# Antibody mutations at the interface with a DUF2132 protein

The target, a DUF2132 domain-containing protein: MRIFPTEHSMSTAQHNALHGKTLEQILTELVAHYQWHGLAERIDVRCFKSNPTIKSSLTFLRKTPWAREKVEQLYVKLQRQA

The starting antibody Fv: VH: QVQLQESGPGLVKPSETLSLTCTVSGFSVSVEIFHWVRQAPGKGLEWLGVIIVGIATYYNTPFTSRLTISVDTSKNQFSLKLSSVTAADTAVYYCAREEDEYFDHWGQGTLVTVSS VL: EIVLTQSPDFQSVTPKEKVTITCRASQSVGTYLHWYQQKPDQSPKLLIKHATTLASGIPSRFSGSGSGTDFTLTINSLEAEDAATYYCQQVTKGPDTFGQGTKLEIK

A model of the two together, with the target as the first chain:
Amino acid sequence: MRIFPTEHSMSTAQHNALHGKTLEQILTELVAHYQWHGLAERIDVRCFKSNPTIKSSLTFLRKTPWAREKVEQLYVKLQRQA
Amino acid sequence: QVQLQESGPGLVKPSETLSLTCTVSGFSVSVEIFHWVRQAPGKGLEWLGVIIVGIATYYNTPFTSRLTISVDTSKNQFSLKLSSVTAADTAVYYCAREEDEYFDHWGQGTLVTVSS
Amino acid sequence: EIVLTQSPDFQSVTPKEKVTITCRASQSVGTYLHWYQQKPDQSPKLLIKHATTLASGIPSRFSGSGSGTDFTLTINSLEAEDAATYYCQQVTKGPDTFGQGTKLEIK
Repeated sequence: MRIFPTEHSMSTAQHNALHGKTLEQILTELVAHYQWHGLAERIDVRCFKSNPTIKSSLTFLRKTPWAREKVEQLYVKLQRQA
Repeated sequence: QVQLQESGPGLVKPSETLSLTCTVSGFSVSVEIFHWVRQAPGKGLEWLGVIIVGIATYYNTPFTSRLTISVDTSKNQFSLKLSSVTAADTAVYYCAREEDEYFDHWGQGTLVTVSS
Repeated sequence: EIVLTQSPDFQSVTPKEKVTITCRASQSVGTYLHWYQQKPDQSPKLLIKHATTLASGIPSRFSGSGSGTDFTLTINSLEAEDAATYYCQQVTKGPDTFGQGTKLEIK
């Protein structure tokens, strides 16, 4: 029996908020808004805490689907509040 | 300038551990991103894994039980260990640096032959 | 895992001809597709980064295009020194993967 995660399904509005955005752009905007420490408070991953850089965080997120999803969800939230 | 150079034994016996070192010059290994890639004779490129120094390591799925990538910042080196080797592990092994999600510098490669 | 399928596997070409090599991804990689050139007994060398941007020192006869799943490397006027194997690469999700390679030889 396969159980799919149903906690969050991407809506059309969520897809539109990410449309045309690269992960690099998303991360850059989040860092500009929250700073590294604010990101680390919201998403508990080492790449936001230990010598954080855009470069190392991108590689981490591309290899870590659960963390990437949290980053993308945080970005959608930020865009709706603007 | 930036240089990477692989070193290690060129011949390894079946069932033993293949051990390679990549020596980095022209920059510090700390806060960098390094990969291992191999190429069997006459074949294509196969990604083995990545170390995001100080943060994480990831291994390609077929190698998760056999592969270890580590770093020694005091020697400015990173290393590959591949256990329980067979003839299928005979290849040229490359180390590479990632910049902006592409590999901008590669070592010259070192051939490792697995043979009794 | 994202599979990259190149076409053709092999092509014998005449100098000064236009050569086109394609790379198809099994799922979208956006513009995060890179091209490498590998000459016999040498390590790979970066040619094109992010689908379209020439790497430093690469002649302008090389160009790249595409986004999503379909990508093209073009050599507009082939030189003898371009005889090599060409690989596409993606790093967008999961394990990094390379295409199987396209070998170009000079007639």

The site is largely helical and rich in positive charge. Target Lys55, Arg62, Lys63 and Arg68 offer charged partners, while Thr59 and Phe60 provide surface for packing.

Antibody residues are marked HC (heavy chain) or LC (light chain) and numbered sequentially along each chain, and unmarked residues belong to the target. Each mutant is made from the template, the best design so far, and compared with it. All structures and effects on binding come from computation, not experiment.

## The heavy-chain loops around Lys55

Does the HC I33T mutant lose predicted affinity for the target? Yes, it does. HC Ile33, in CDR-H1, rests against Lys55 and Thr59. Threonine keeps the branched shape but is smaller and more polar, so it probably fills this space less well. The mutant cannot be placed on the target with confidence.

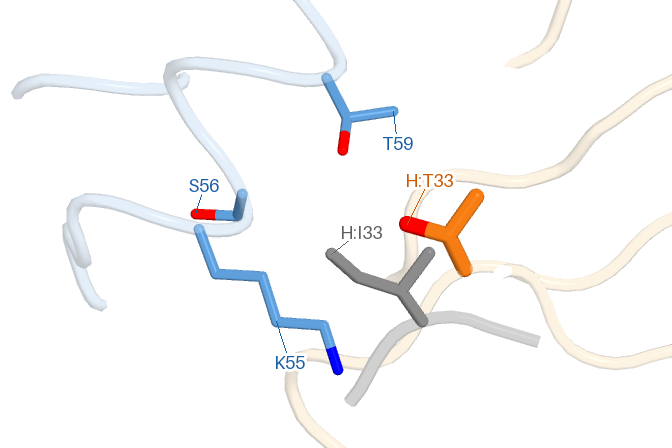
HC I33T is shown near Lys55, Ser56 and Thr59, with the old side chain gray, the new one orange and target residues blue. Throughout, dashed lines are the polar contacts of just the one model drawn; the description keeps to bonds found in a majority of the models.

After the HC E99V mutation, does predicted binding go down? Yes, it goes down. HC Glu99, in CDR-H3, forms a salt bridge with Lys55. Valine has no charge to offer the lysine, which may explain why no reliable complex emerges.

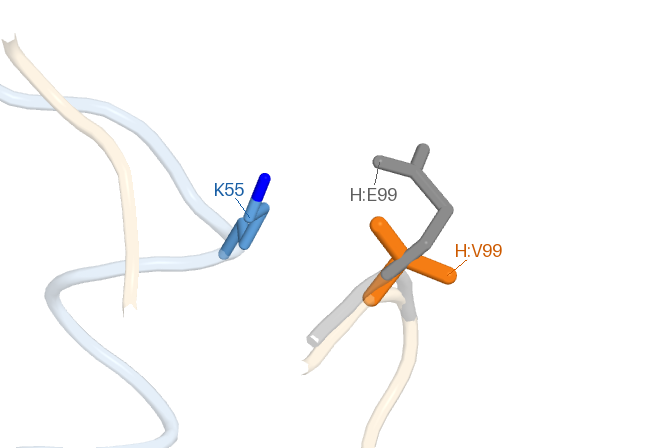
HC E99V is shown beside target Lys55.

Relative to the template, is HC I33S predicted to bind more tightly or more loosely? More loosely. Serine removes even more of the hydrocarbon that meets Lys55 and Thr59 than threonine does. The binding arrangement is again uncertain, and lost packing is the likely cause.

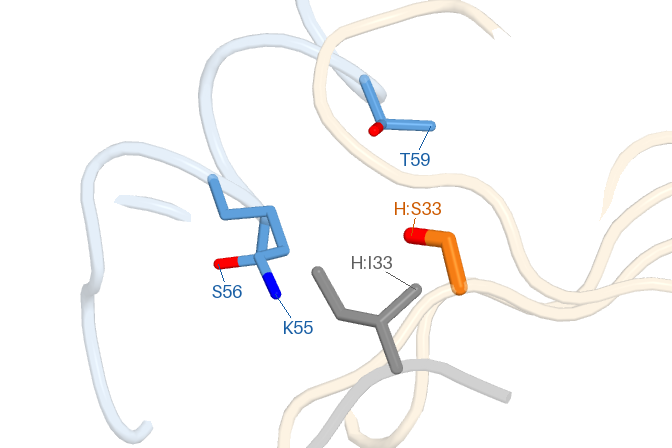
HC I33S is shown with target Lys55, Ser56 and Thr59.

## CDR-H2 and its base

Assume HC G54R is introduced. Is binding predicted to drop? No, it stays about level, and the template is unchanged. HC Gly54 only grazes Arg46 and Ser50, and arginine merely brushes these and Asn51. Nearby, HC Val50 gains packing against Lys63. The long side chain seems to be accommodated without finding a useful partner.

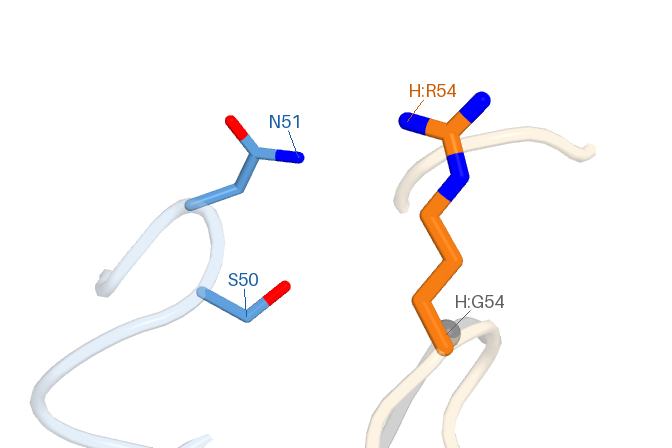
HC G54R is shown near target Ser50 and Asn51.

Is HC V50Y predicted to be a stronger binder? No, a weaker one. In the template, HC Val50 makes only glancing contact with Lys63. Light contact need not mean spare room, and the much larger tyrosine may crowd the interface, although the mutant gives no dependable structure to confirm this.

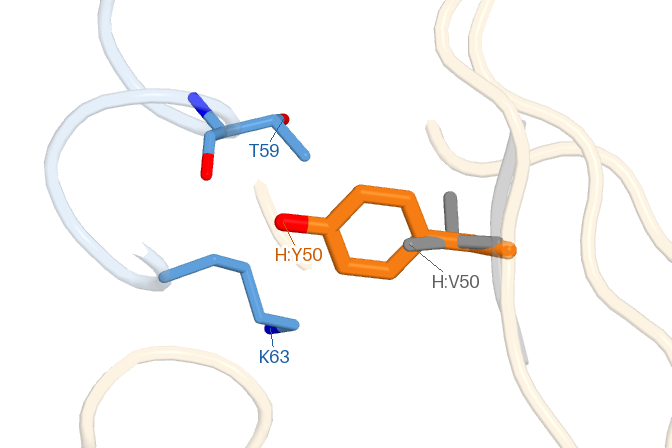
HC V50Y is laid onto the template's pose beside target Thr59 and Lys63.

## The CDR1 loops and the surroundings of Thr59

Does the LC Y32F mutant lose predicted affinity? Yes, affinity is expected to fall. LC Tyr32, in CDR-L1, lies against Thr22. Phenylalanine keeps the ring and drops only the hydroxyl, yet the antibody's placement becomes uncertain. A polar group may matter here, since the Thr22 contact alone does not explain the loss.

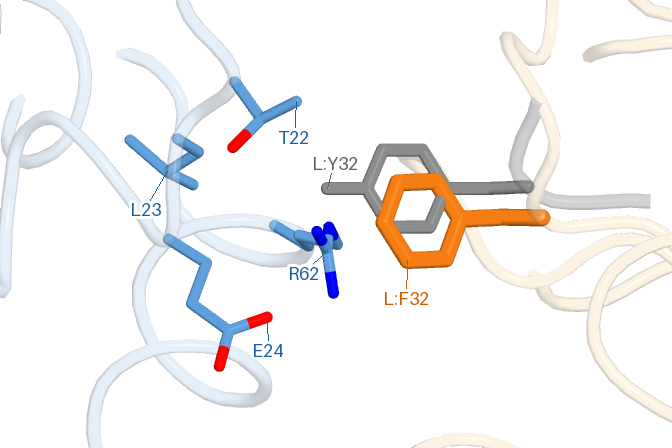
LC Y32F is shown with target Thr22, Leu23, Glu24 and Arg62.

After the HC I33L mutation, does modelled binding go down? Yes, it does. Leucine matches isoleucine in size and hydrophobicity but branches one carbon farther out, and it yields no convincing complex. The fit against Lys55 and Thr59 therefore appears to depend on shape too.

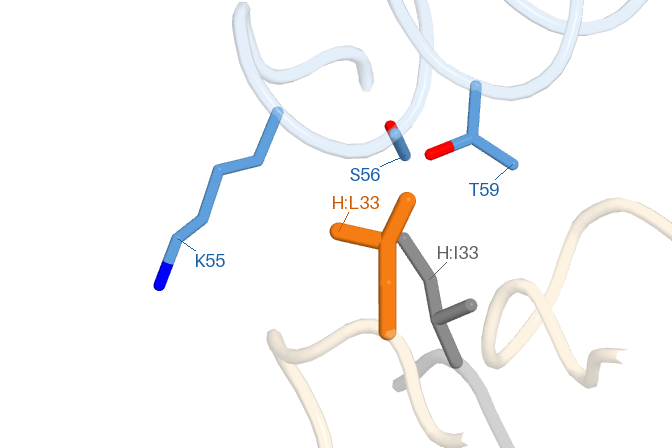
HC I33L is shown beside target Lys55, Ser56 and Thr59.

Relative to the template, is HC E98R a tighter or a looser binder in the prediction? Looser. HC Glu98, in CDR-H3, forms a hydrogen bond with Thr59. Arginine replaces an acceptor with a longer, positive donor, probably a poor match for this lysine-rich surface. Its own contacts cannot be assigned reliably.

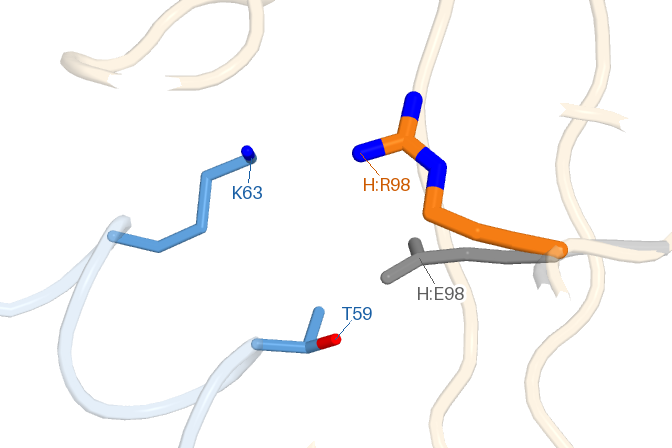
HC E98R is overlaid on the template's pose near target Thr59 and Lys63.

Assume HC I33Y is introduced. Is binding predicted to drop? Yes, it is. Tyrosine may be too bulky for the space beside Lys55 and Thr59, and the mutant has no well-defined binding position. Smaller, larger and differently branched side chains have all fallen short of HC Ile33, which stays.

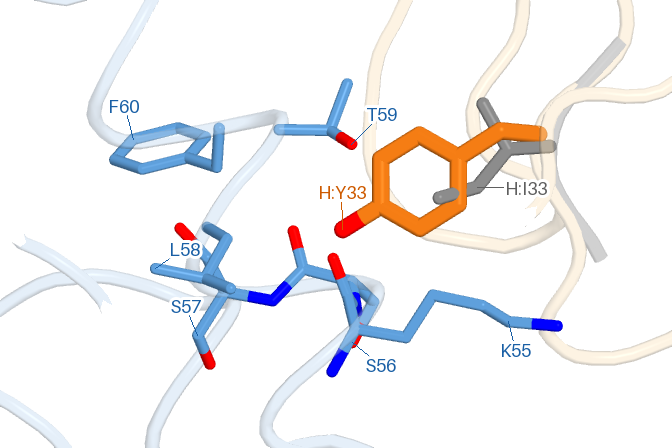
HC I33Y is laid onto the template's pose along target Lys55 through Phe60.

## The patch from Phe60 to Arg68

Is HC Y58F predicted to be a stronger binder? Yes, far stronger, and it becomes the template. HC Tyr58, in CDR-H2, packs against Phe60 and Lys63 and hydrogen-bonds to Thr64. Phenylalanine gives up that bond, keeps the packing and also meets Arg2 and Phe4.

Elsewhere, HC Ile33 gains contact with Ser56 and HC Val50 with Lys63. The salt bridge from HC Glu32 to Lys55 is lost, as is the backbone hydrogen bond from LC Gly94 to Lys63. A plausible reading is that this patch prefers a wholly nonpolar ring, because burying a hydroxyl can cost more than its hydrogen bond repays.

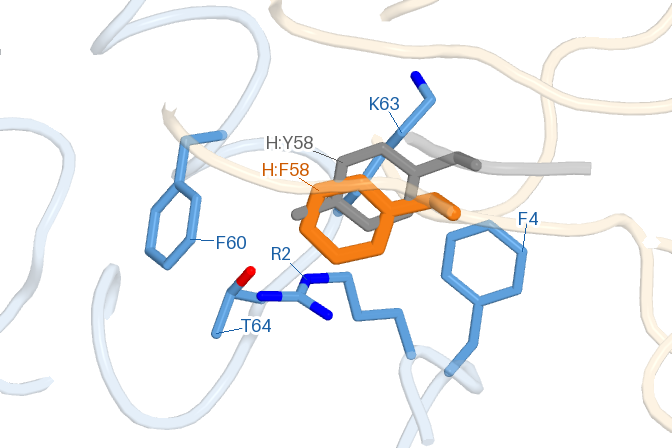
HC Y58F is shown with target Arg2, Phe4, Phe60, Lys63 and Thr64.

Does the LC T92Y mutant lose predicted affinity? No, it gains, and the mutation joins HC Y58F in the template. LC Thr92, in CDR-L3, makes backbone hydrogen bonds to Arg62 and Arg68. Tyrosine preserves these while adding packing and another hydrogen bond with Arg68. Aromatic rings pair well with arginine's flat guanidinium group, which may account for the gain.

The surroundings also shift. HC Glu32 regains its bridge to Lys55 and LC Gly94 its bond to Lys63, while HC Val50 loses its packing on Lys63. LC Tyr32 settles against Arg62 and gives up a hydrogen bond to Glu24.

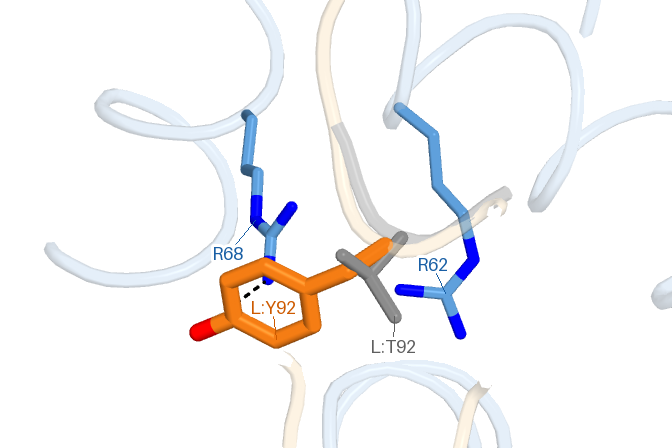
LC T92Y is shown beside target Arg62 and Arg68.

## The acidic CDR-H3 loop

After the HC E99Y mutation, does predicted binding go down? Yes, and the template keeps its glutamate. The salt bridge to Lys55 disappears, and tyrosine finds no lasting contact. Lys55 also loses its bridge with HC Glu32 and its packing with HC Ile33. HC Asp100 takes over pairing with the lysine but comes close to the like-charged Glu24. Together with the valine mutant, this suggests that HC position 99 needs its negative charge.

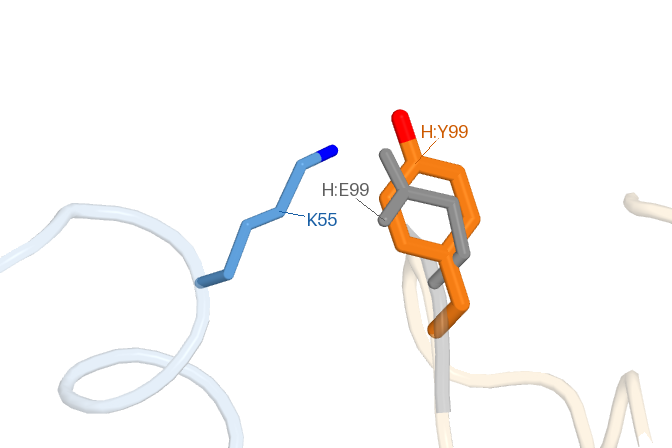
HC E99Y is shown near target Lys55.

Relative to the current template, is HC E98R predicted to be tighter or looser? Far looser. Here HC Glu98 both hydrogen-bonds to Thr59 and packs against it, and arginine again leaves the complex poorly defined. Gains elsewhere apparently cannot offset a longer, oppositely charged side chain at this spot.

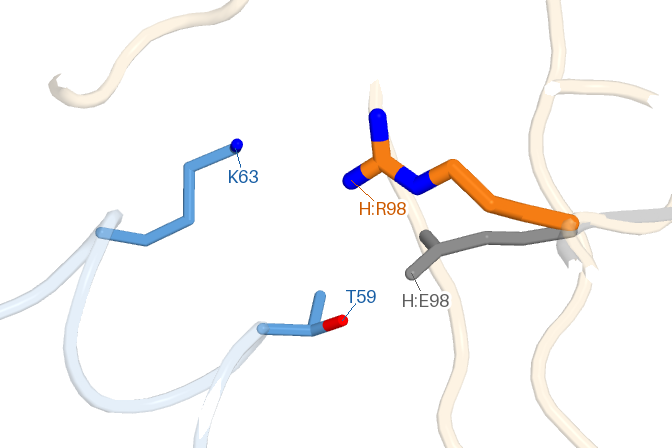
HC E98R is overlaid on the current template's pose with target Thr59 and Lys63.

## The contacts at Ser50 and Arg62

Assume HC G54L is introduced. Is binding predicted to drop? No, it stays about level, and glycine is retained. In this template, HC Gly54 makes a backbone hydrogen bond to Ser50, whereas leucine only skims Arg46, Ser50 and Asn51. As with arginine, the side chain seems to matter little.

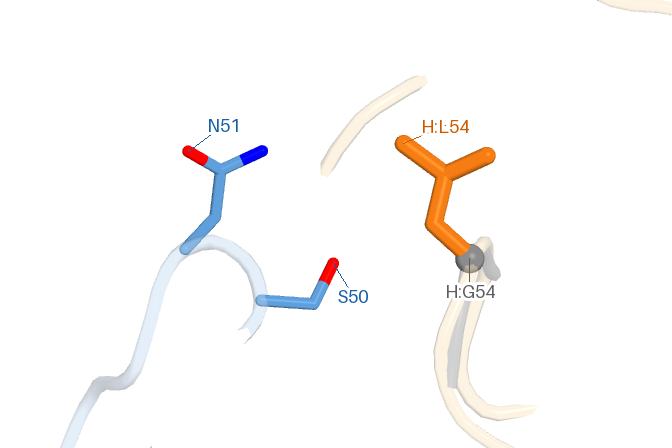
HC G54L is shown beside target Ser50 and Asn51.

Is LC Y32D predicted to be a stronger binder? Yes, stronger, and it is carried forward. LC Tyr32 packs against Arg62 and hydrogen-bonds to it, and aspartate replaces those contacts with a salt bridge. LC Val91 gains a backbone hydrogen bond to Arg62, although LC Tyr92 loses its extra hydrogen bond to Arg68. Read alongside the phenylalanine mutant, this suggests that the position rewards a polar partner for Arg62 more than a ring.

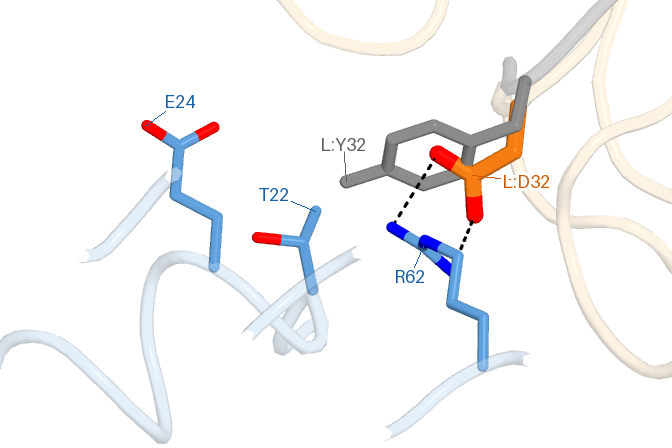
LC Y32D is shown with target Thr22, Glu24 and Arg62.

## The whole interface

The best design combines HC Y58F, LC T92Y and LC Y32D. Its interface is modelled with confidence, and its predicted binding is far better than that of the starting antibody.

Its sequence: VH: QVQLQESGPGLVKPSETLSLTCTVSGFSVSVEIFHWVRQAPGKGLEWLGVIIVGIATFYNTPFTSRLTISVDTSKNQFSLKLSSVTAADTAVYYCAREEDEYFDHWGQGTLVTVSS VL: EIVLTQSPDFQSVTPKEKVTITCRASQSVGTDLHWYQQKPDQSPKLLIKHATTLASGIPSRFSGSGSGTDFTLTINSLEAEDAATYYCQQVYKGPDTFGQGTKLEIK

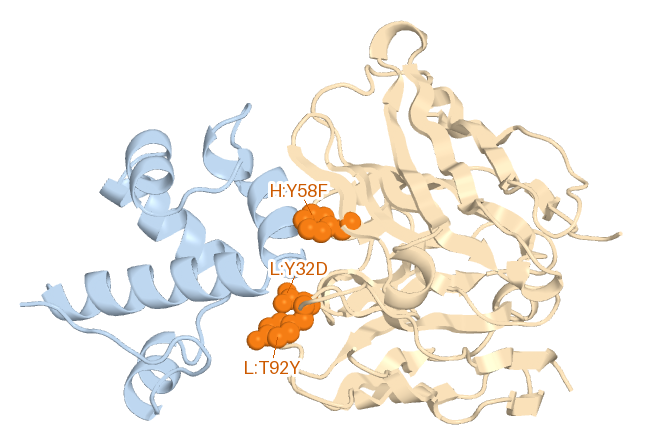
The final complex is shown with the target pale blue, the antibody pale orange and the side chains that differ from the start as orange spheres.

The predictions favor close nonpolar packing around Thr59 and Phe60. HC Ile33 meets Thr59, while HC Ile52, HC Ile55, HC Ala56 and HC Phe58 gather around Phe60. HC Phe58 no longer packs against Arg2 and Phe4 in the final model, so Phe60 and Lys63 look like its more dependable partners.

They also favor acidic side chains facing the target's positive charges: HC Glu99 for Lys55, HC Glu101 and LC Asp32 for Arg62, and LC Asp96 for Lys63. HC Glu98 bonds to Thr59, the CDR-L3 backbone engages Arg62, Lys63 and Arg68, and the ring of LC Tyr92 rests against Arg68.

HC position 54 accepts arginine or leucine without predicted benefit. The predictions argue against reshaping HC Ile33, placing a bulky ring at HC position 50, removing or reversing the charges of HC Glu98 and HC Glu99, and leaving LC position 32 without a polar group.